Side-chain replacements in a minibinder against arginine deiminase

An isoleucine on a strand, surrounded by acidic residues, marks the site considered here on arginine deiminase from Lactobacillaceae.

Target sequence: MIKKSDYPRYIQMLKRRPEFSGFTPDEFNQLEQQVRIKEYPKGQLLFDQADTRSRFYFVISGLLRSERIDETGDFSFYSFIAENKGFPYRGLFHDHEYAYAVNTMTPAVVASFPMAEFENLLTRNSEMMKRVVVEMGQIINENEDQLQQMVTSSASDRVRNALKILGRKLGNQLADDRWFVPYAITLIELAKMAGTTRETASQVVQRLEADGQIIYEHKHFTIFIK

Starting minibinder, 84 residues: SLLLAFRRAVEEFDRNPTEETLDRAGEALERLRQNAVAKAQAADEDDDDNDDADADADRARIQFLLAFRTYVRKMKAYRRRRQQ

The two are predicted to dock like this:
């Protein structure tokens, strides 16, 4: 449990982040007065799709996922939210409800703020609004790249690309051509990210291991793919 | 199955919306939650890359999430009506 007396350490770290450093001291103080900083166990739902969109979140530590699951449970949008990332940017100023569900994949520490206050401050701070627009553009680029992969790339190539992204987004670089992903990632989760089946993801992982391009042990990837 | 038991409890609540039928649906939902937790623990305790255990855990998690959505929607609608 994180006590209010522990907040100053986390607040100083948040202030330095590009996601907040463009706010004036007075503006950041307004966010700080209503901040909640919580520890979450693995597997905790933060919000579900269609819940009232009442808070903006920032991952201080740990790994989260966002997913959209239809009524049958068969289809999902699936993405990771790394530490030092805010969410959701989707729906800012417009949506009454969250467009996707978010839950923790590891124990996590997450800060949150009232969405209305965050949006109000953005309307009065053009530097921070510009940073949000740039971040939204980056998210759009990532989603469009994923869509193009689904249409034009083989399932095998999509799995290979997903592993490259895991290494770059989540990995610790241990050598020039070696990234270690410090989170357990199952083959089901890799398959969801790549838009393919578990069986295909397993076959590709086995082939890449045989070729020396990855190591997969105890659900942890070491990635040599550039 | 636990999912079938939950669906039956919700159907009974739909036919006869009372605190008792809502509570029974909540109990069935709790069994789905416990199953999802047990499957996740089994998958974590098996340090091998056991795809079947991981798939079972993921399916149970999704089943619980979908059931939870249904229950919350029904519970909120029921409590709004009783407050009117």
């Amino acid at each position: 449990m994180i006590k209010k007396s522990d907040y100053p350490r986390y607040i100083q770290m948040l202030k330095r982040r590009p996601e907040f450093s463009g706010f004036t001291p007075d503006e950041f103080n307004q966010l700080e007065q209503q901040v909640r900083i919580k520890e979450y166990p693995k597997g905790q739902l933060l919000f579900d799709q269609a819940d009232t969109r009442s808070r903006f979140y920032f991952v201080i530590s740990g790994l989260l996922r966002s997913e959209r699951i239809d009524e049958t449970g068969d289809f999902s949008f699936y993405s990771f939210i790394a530490e030092n990332k805010g969410f959701p940017y989707r729906g800012l100023f417009h949506d009454h409800e969250y467009a996707y569900a978010v839950n923790t994949m590891t124990p996590a520490v997450v800060a949150s703020f009232p969405m209305a206050e965050f949006e109000n401050l953005l309307t009065r701070n053009s530097e921070m609004m510009k940073r949000v627009v740039v971040e939204m553009g980056q998210i759009i680029n990532e989603n469009e790249d994923q869509l193009q992969q689904m249409v034009t790339s083989s399932a095998s190539d999509r799995v290979r690309n997903a592993l490259k992204i895991l290494g770059r987004k989540l990995g610790n670089q241990l050598a020039d051509d070696r990234w270690f992903v410090p989170y357990a990632i199952t083959l089901i989760e890799l398959a969801k990210m790549a838009g393919t089946t578990r069986e295909t993801a397993s076959q590709v992982v086995q082939r890449l291991e045989a070729d020396g391009q990855i190591i997969y042990e105890h659900k942890h990837f070491t990635i040599f793919i550039k | 199955s636990l999912l079938l038991a939950f669906r039956r409890a919700v159907e009974e609540f739909d036919r006869n919306p009372t605190e008792e039928t809502l509570d029974r649906a909540g109990e069935a939902l709790e069994r789905l939650r416990q199953n999802a937790v047990a499957k996740a623990q089994a998958a974590d305790e098996d340090d091998d890359d056991n795809d079947d255990a991981d798939a079972d855990a993921d399916r149970a998690r999704i089943q619980f999430l979908l059931a939870f959505r249904t229950y919350v929607r029904k519970m909120k609608a029921y409590r709004r009506r009783r407050q009117q």

All structures and binding outcomes below are predicted, and none is measured. Each round modifies the template, meaning the best design so far, and is compared with it. Replacements are always in the binder.

1. Ala43Gln lengthens a helix 2 residue whose backbone hydrogen-bonds to target Lys219. The variant scores above the starting design and becomes the template. Gln43 only grazes target Lys42 and Thr186, but the binder shifts, bringing its Ala40 against Lys42. The gain probably reflects this repositioning more than glutamine's own contacts.

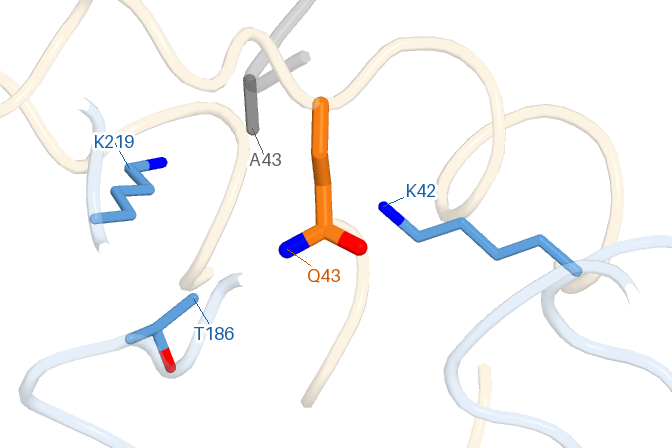
Ala43Gln, with the old side chain gray, the new one orange, and target Lys42, Thr186 and Lys219 blue. Throughout, dashed lines are the polar contacts of just the one model drawn; a bond that most other predictions lack is treated as absent in the text.

2. Phe68Gln removes a helix 3 ring that rests on target Asp48 and Asp51. Predicted binding is essentially unchanged, and the template stays. Glutamine merely brushes these aspartates and target Leu45, suggesting that phenylalanine contributes little beside this acidic loop.

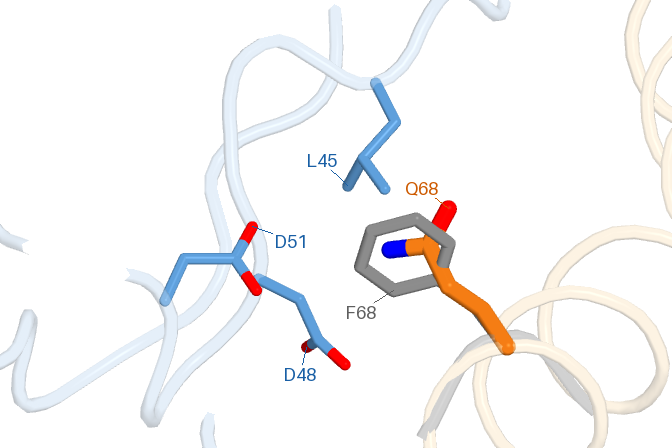
Phe68Gln beside target Leu45, Asp48 and Asp51.

3. Leu65Val shortens a helix 3 side chain nestled among target Leu45, Asp48, Ile69 and Ala101. It scores far below the template. No reliable complex is modelled, plausibly because valine cannot reach across this largely hydrophobic patch and is less suited to a helix.

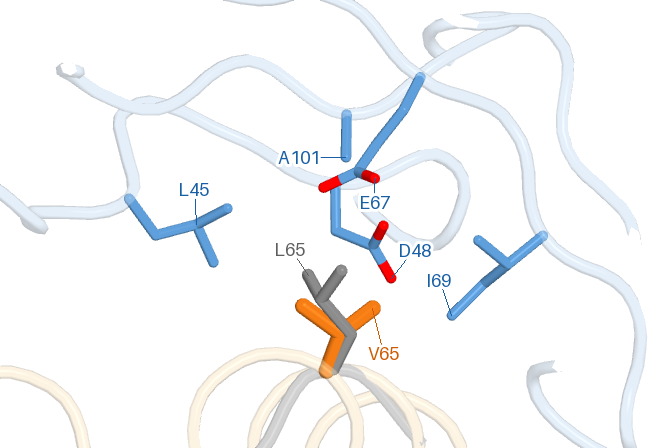
Leu65Val overlaid on the template's pose, with target Leu45, Asp48, Ile69 and Ala101.

4. Asp58Pro and Leu65Lys alter that same leucine and a helix 3 aspartate that touches target Ile188 and forms a salt bridge with target Lys192. The result is a far poorer predicted binder, with no dependable placement. Proline may disrupt the helix and lysine may bury a charge, but their effects are not separated.

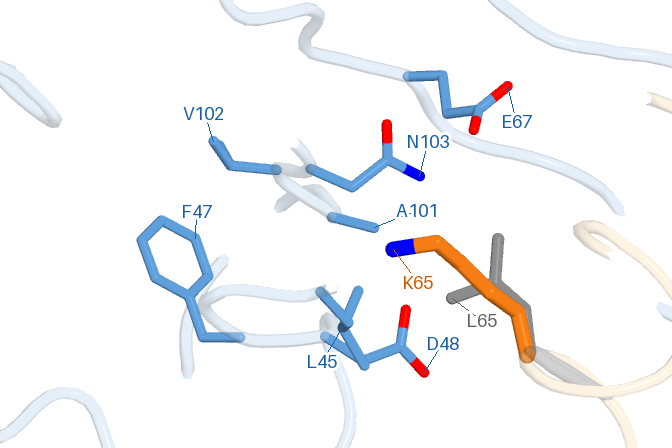
Leu65Lys overlaid on the template's pose, with target Leu45, Asp48, Glu67 and Ala101.

5. Phe68His and Val72Ile change the ring lying on target Asp48 and Asp51 and, one turn along, the valine on target Ala50. This pair scores above the template and is carried forward. His68 meets target Leu45, Ile72 stays on Ala50, and salt bridges form from binder Asp44 and Arg73 to target Lys42 and Glu71, respectively. A polar ring near the acids, a larger aliphatic group on the alanine, or both could be responsible.

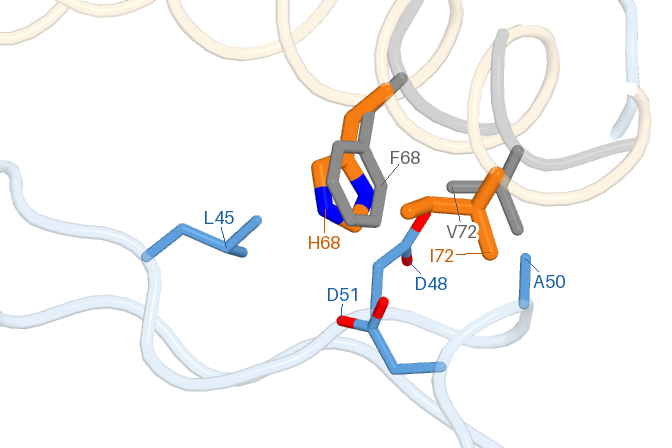
Phe68His and Val72Ile with target Leu45, Asp48, Ala50 and Asp51.

6. Asp44Pro replaces the helix 2 partner of target Lys42. The variant scores level with the template and is not adopted. The salt bridge disappears while the Pro44 backbone hydrogen-bonds to target Lys219, so this charge pair seems dispensable.

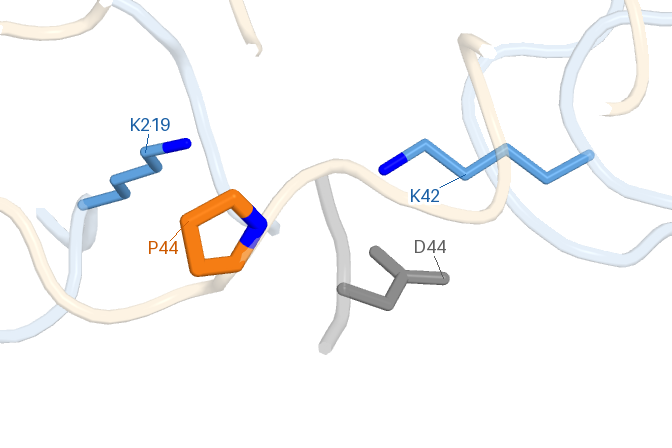
Asp44Pro near target Lys42 and Lys219.

7. Asp51Glu and Phe64Leu modify helix 3 residues that pair with target Arg198 and lean on target Leu45, respectively. Together they give a better predicted binder, which becomes the template. Glu51 keeps the salt bridge and also lies against Arg198, while Leu64 maintains the Leu45 contact. Glutamate's extra reach may help, as may a neater fit between leucines; neither is tested alone.

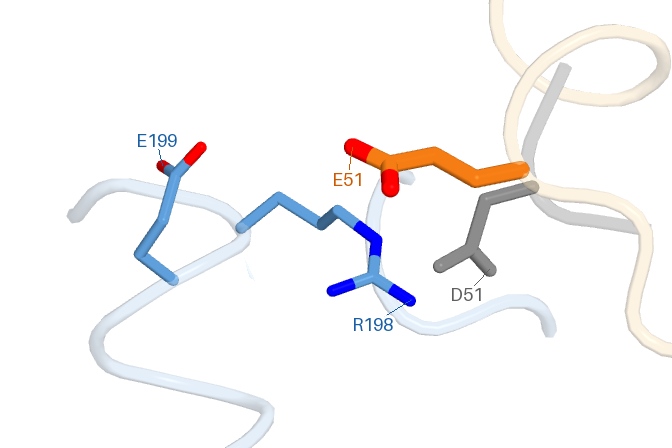
Asp51Glu beside target Arg198 and Glu199.

8. Arg61Gln is combined with Leu66Ala in helix 3. Arg61 forms a salt bridge with target Glu67 and touches target Asn103 and Arg65, close to the like charges of that arginine and target Lys192. Leu66 covers target Ile69, Glu71 and Gly73. The combination scores below the template. Gln61 hydrogen-bonds to Asn103 and the backbone of target Gly43, whereas Ala66 makes no lasting contact. The new bonds apparently do not make up for the lost charge pair and packing.

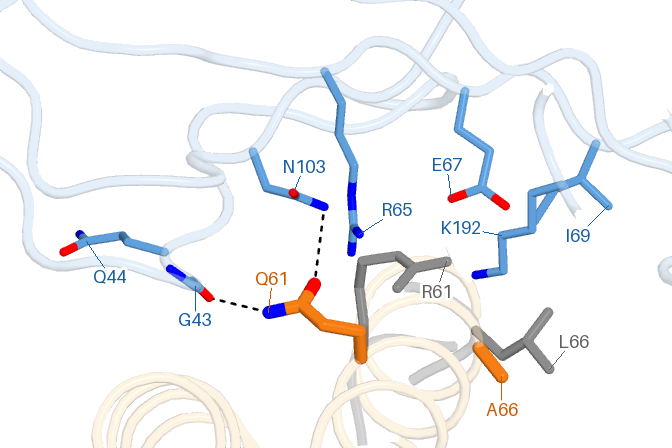
Arg61Gln and Leu66Ala with target Gly43, Arg65, Glu67, Ile69 and Asn103.

9. Arg69Ile and Arg73Tyr remove two helix 3 arginines. The first hydrogen-bonds to target Gln49 and the backbone of target Ile69, and the second pairs with target Glu71. A far poorer predicted binder results, and its position on the target is uncertain. Losing both positive charges beside acidic loops is a possible cause, as is the shape of either new side chain.

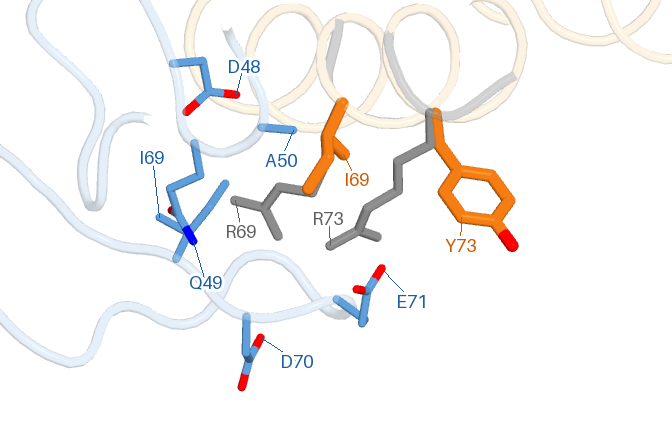
Arg69Ile and Arg73Tyr overlaid on the template's pose, with target Gln49, Ile69 and Glu71.

10. Ala40Leu and Leu64Tyr enlarge the helix 2 residue against target Lys42 and the helix 3 residue against target Leu45. The design scores far below the template. Both contacts persist and Leu40 also reaches target Gly43, but binder Val37 leaves target Pro41 and binder Arg61 leaves target Asn103. Added bulk at either position may push neighbors out of place.

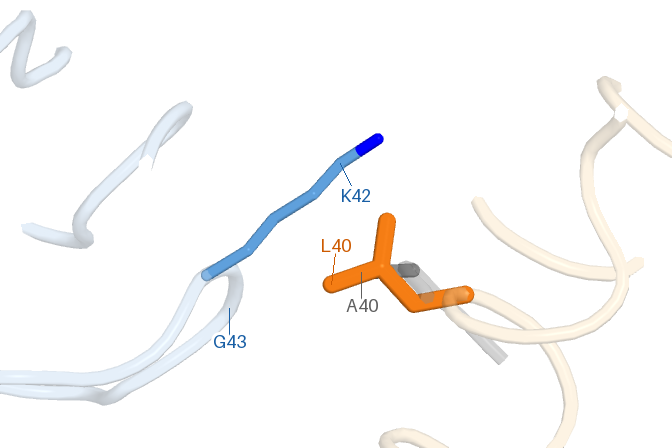
Ala40Leu against target Lys42 and Gly43.

11. Glu51Ile and Arg69Met put nonpolar groups in place of the glutamate paired with target Arg198 and the arginine bonded to target Gln49 and Ile69. Predicted binding holds about steady, and the template is retained. Ile51 and Met69 rest on those same partners, so packing may substitute for polar bonds. Arginine is evidently not essential at binder position 69, although opposing effects of the two replacements could cancel.

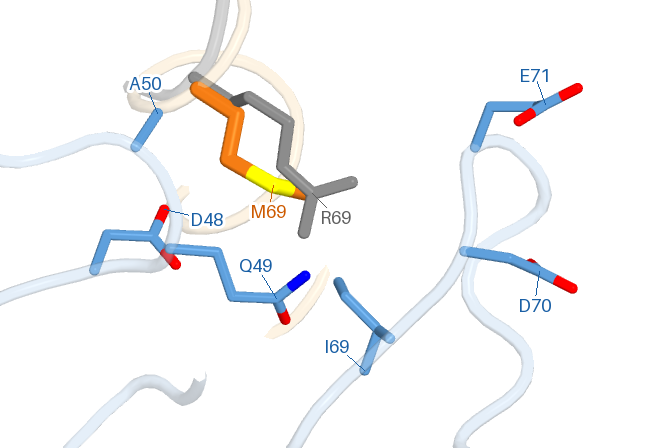
Arg69Met with target Asp48, Gln49, Ile69 and Glu71.

12. His68Lys replaces a ring that, in the current template, touches target Leu45, Asp48 and Asp51 and hydrogen-bonds to the last. The lysine variant is a poorer predicted binder. It gains a salt bridge to Asp51 but loses Leu45, while binder Ile72 leaves target Ala50 and binder Arg69 loses its bond to target Gln49. Fit along this loop seems to matter more than an added charge pair.

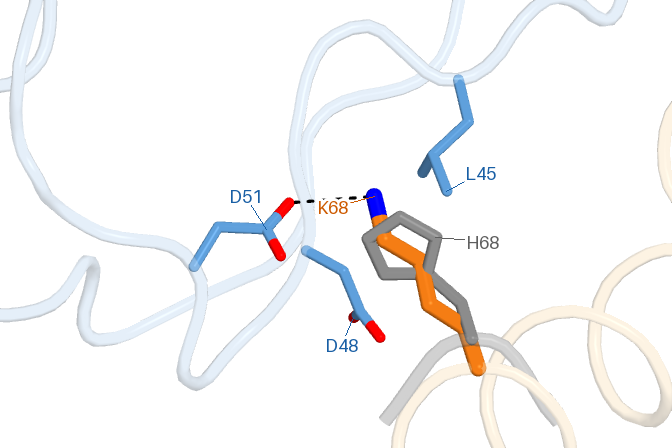
His68Lys beside target Leu45, Asp48 and Asp51.

13. Asp49Leu and Arg61Met change a loop residue with no persistent target contact and the arginine paired with target Glu67. The variant falls far below the template, without a credible bound arrangement. Methionine in such polar surroundings is the likelier cause, though the loop replacement may contribute.

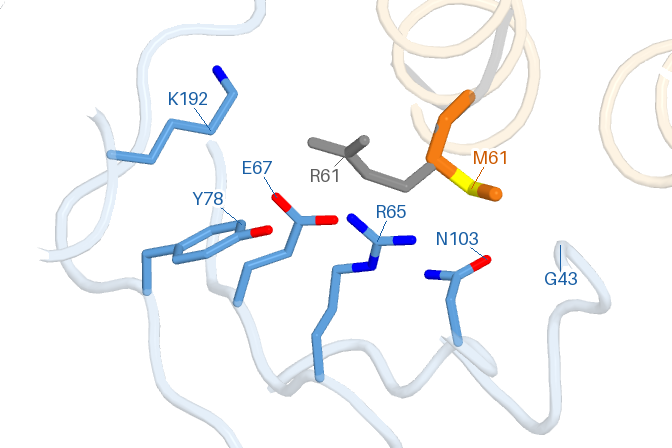
Arg61Met overlaid on the template's pose, with target Arg65, Glu67, Asn103 and Lys192.

14. Ala40Val and Ala55Glu replace one alanine against target Lys42 and another, in helix 3, that skims target Ile188. This design scores below the template. Glu55 contacts Ile188 and pairs with target Arg198, and Val40 reaches target Gly43, but binder Val37 again parts from target Pro41. The parallel with round 10 suggests crowding at position 40, although neither round isolates it.

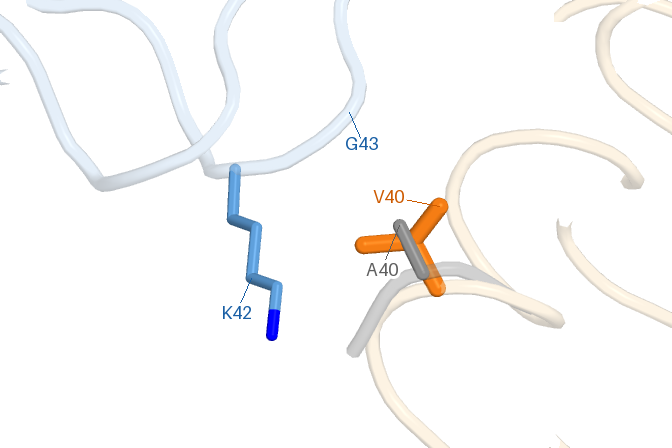
Ala40Val against target Lys42 and Gly43.

15. Asp58Gln puts a longer, neutral amide in place of the carboxylate beside target Ile188 and Lys192. This alone yields a far poorer predicted binder that cannot be placed reliably. The salt bridge to Lys192 probably anchors the helix, and its loss could also suffice to explain round 4.

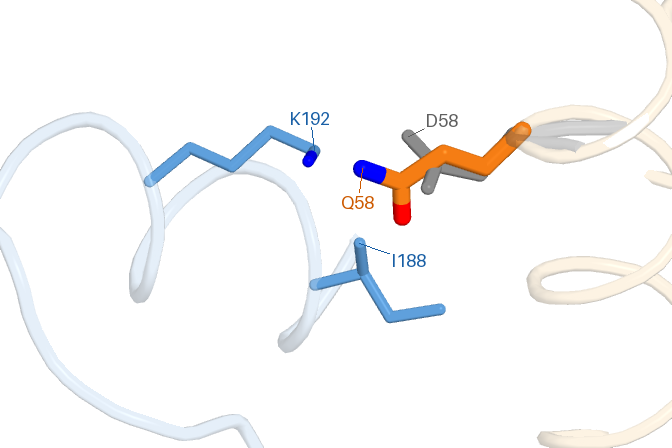
Asp58Gln overlaid on the template's pose, with target Ile188 and Lys192.

16. Leu65Arg and Lys76Arg alter the leucine on the target's hydrophobic patch and a helix 3 lysine bonded to target Glu97 and the backbone of target Ala50. The pair scores below the template. Arg76 preserves both of lysine's interactions. Binder Arg65 forms salt bridges with target Asp48 and Glu67 and a hydrogen bond with target Gln49, but gives up target Leu45. These polar bonds may only partly offset the loss of leucine's fit.

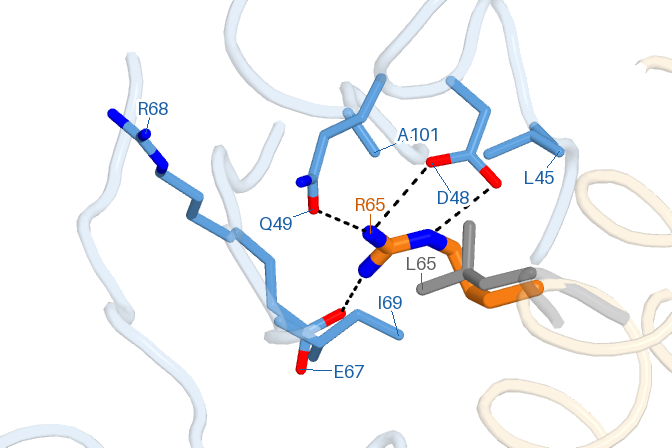
Leu65Arg among target Leu45, Asp48, Gln49, Glu67, Ile69 and Ala101.

17. Arg61Leu places a hydrophobic group where arginine meets target Arg65, Glu67 and Asn103. It scores far below the template, and no trustworthy complex emerges. Since the glutamine variant keeps a defined pose and the methionine variant does not, this position appears to need a polar side chain.

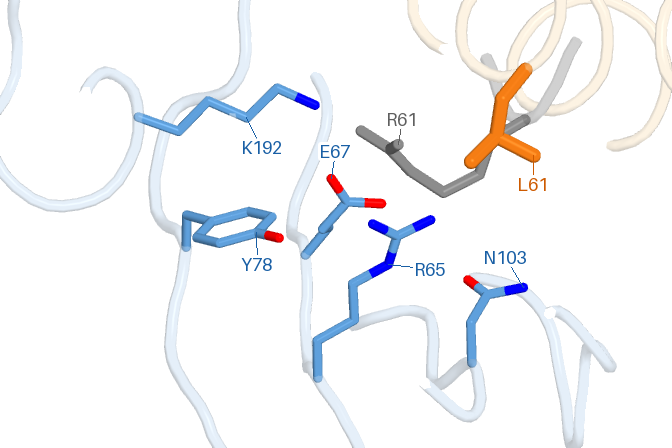
Arg61Leu with target Arg65, Glu67, Tyr78, Asn103 and Lys192.

The best design is that of round 7, a far better predicted binder than the start, with a confidently modelled interface. It carries Ala43Gln, Asp51Glu, Phe64Leu, Phe68His and Val72Ile.

Final sequence: SLLLAFRRAVEEFDRNPTEETLDRAGEALERLRQNAVAKAQAQDEDDDDNEDADADADRARIQLLLAHRTYIRKMKAYRRRRQQ

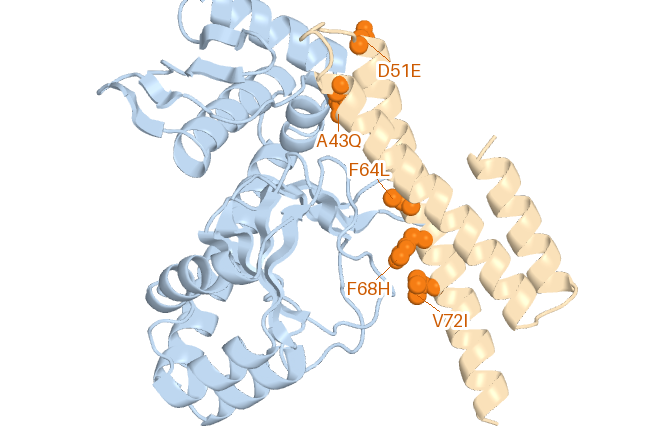
The final complex, with the target pale blue, the binder pale orange, and side chains that differ from the start as orange spheres.

The predictions favor an interface carried by binder helix 3, with aspartate at 58 for target Lys192, arginine at 61 for target Glu67, and leucine at 65 for target Leu45, Ile69 and Ala101. Single replacements at each of these positions sharply weaken predicted binding. Around them, two pairs are favored: binder His68 with Ile72 along the target's acidic loop, and binder Glu51 with Leu64 against target Arg198 and Leu45. In helix 2, the predictions prefer glutamine at 43 and probably a small residue at 40.

The charges at binder positions 44, 51 and 69 appear negotiable. The changes to avoid, on these predictions, are neutralizing position 58, making 61 hydrophobic, shortening or charging 65, placing lysine at 68 and, less certainly, adding bulk at 40 or 64. Extra salt bridges are not expected to help when they cost existing packing.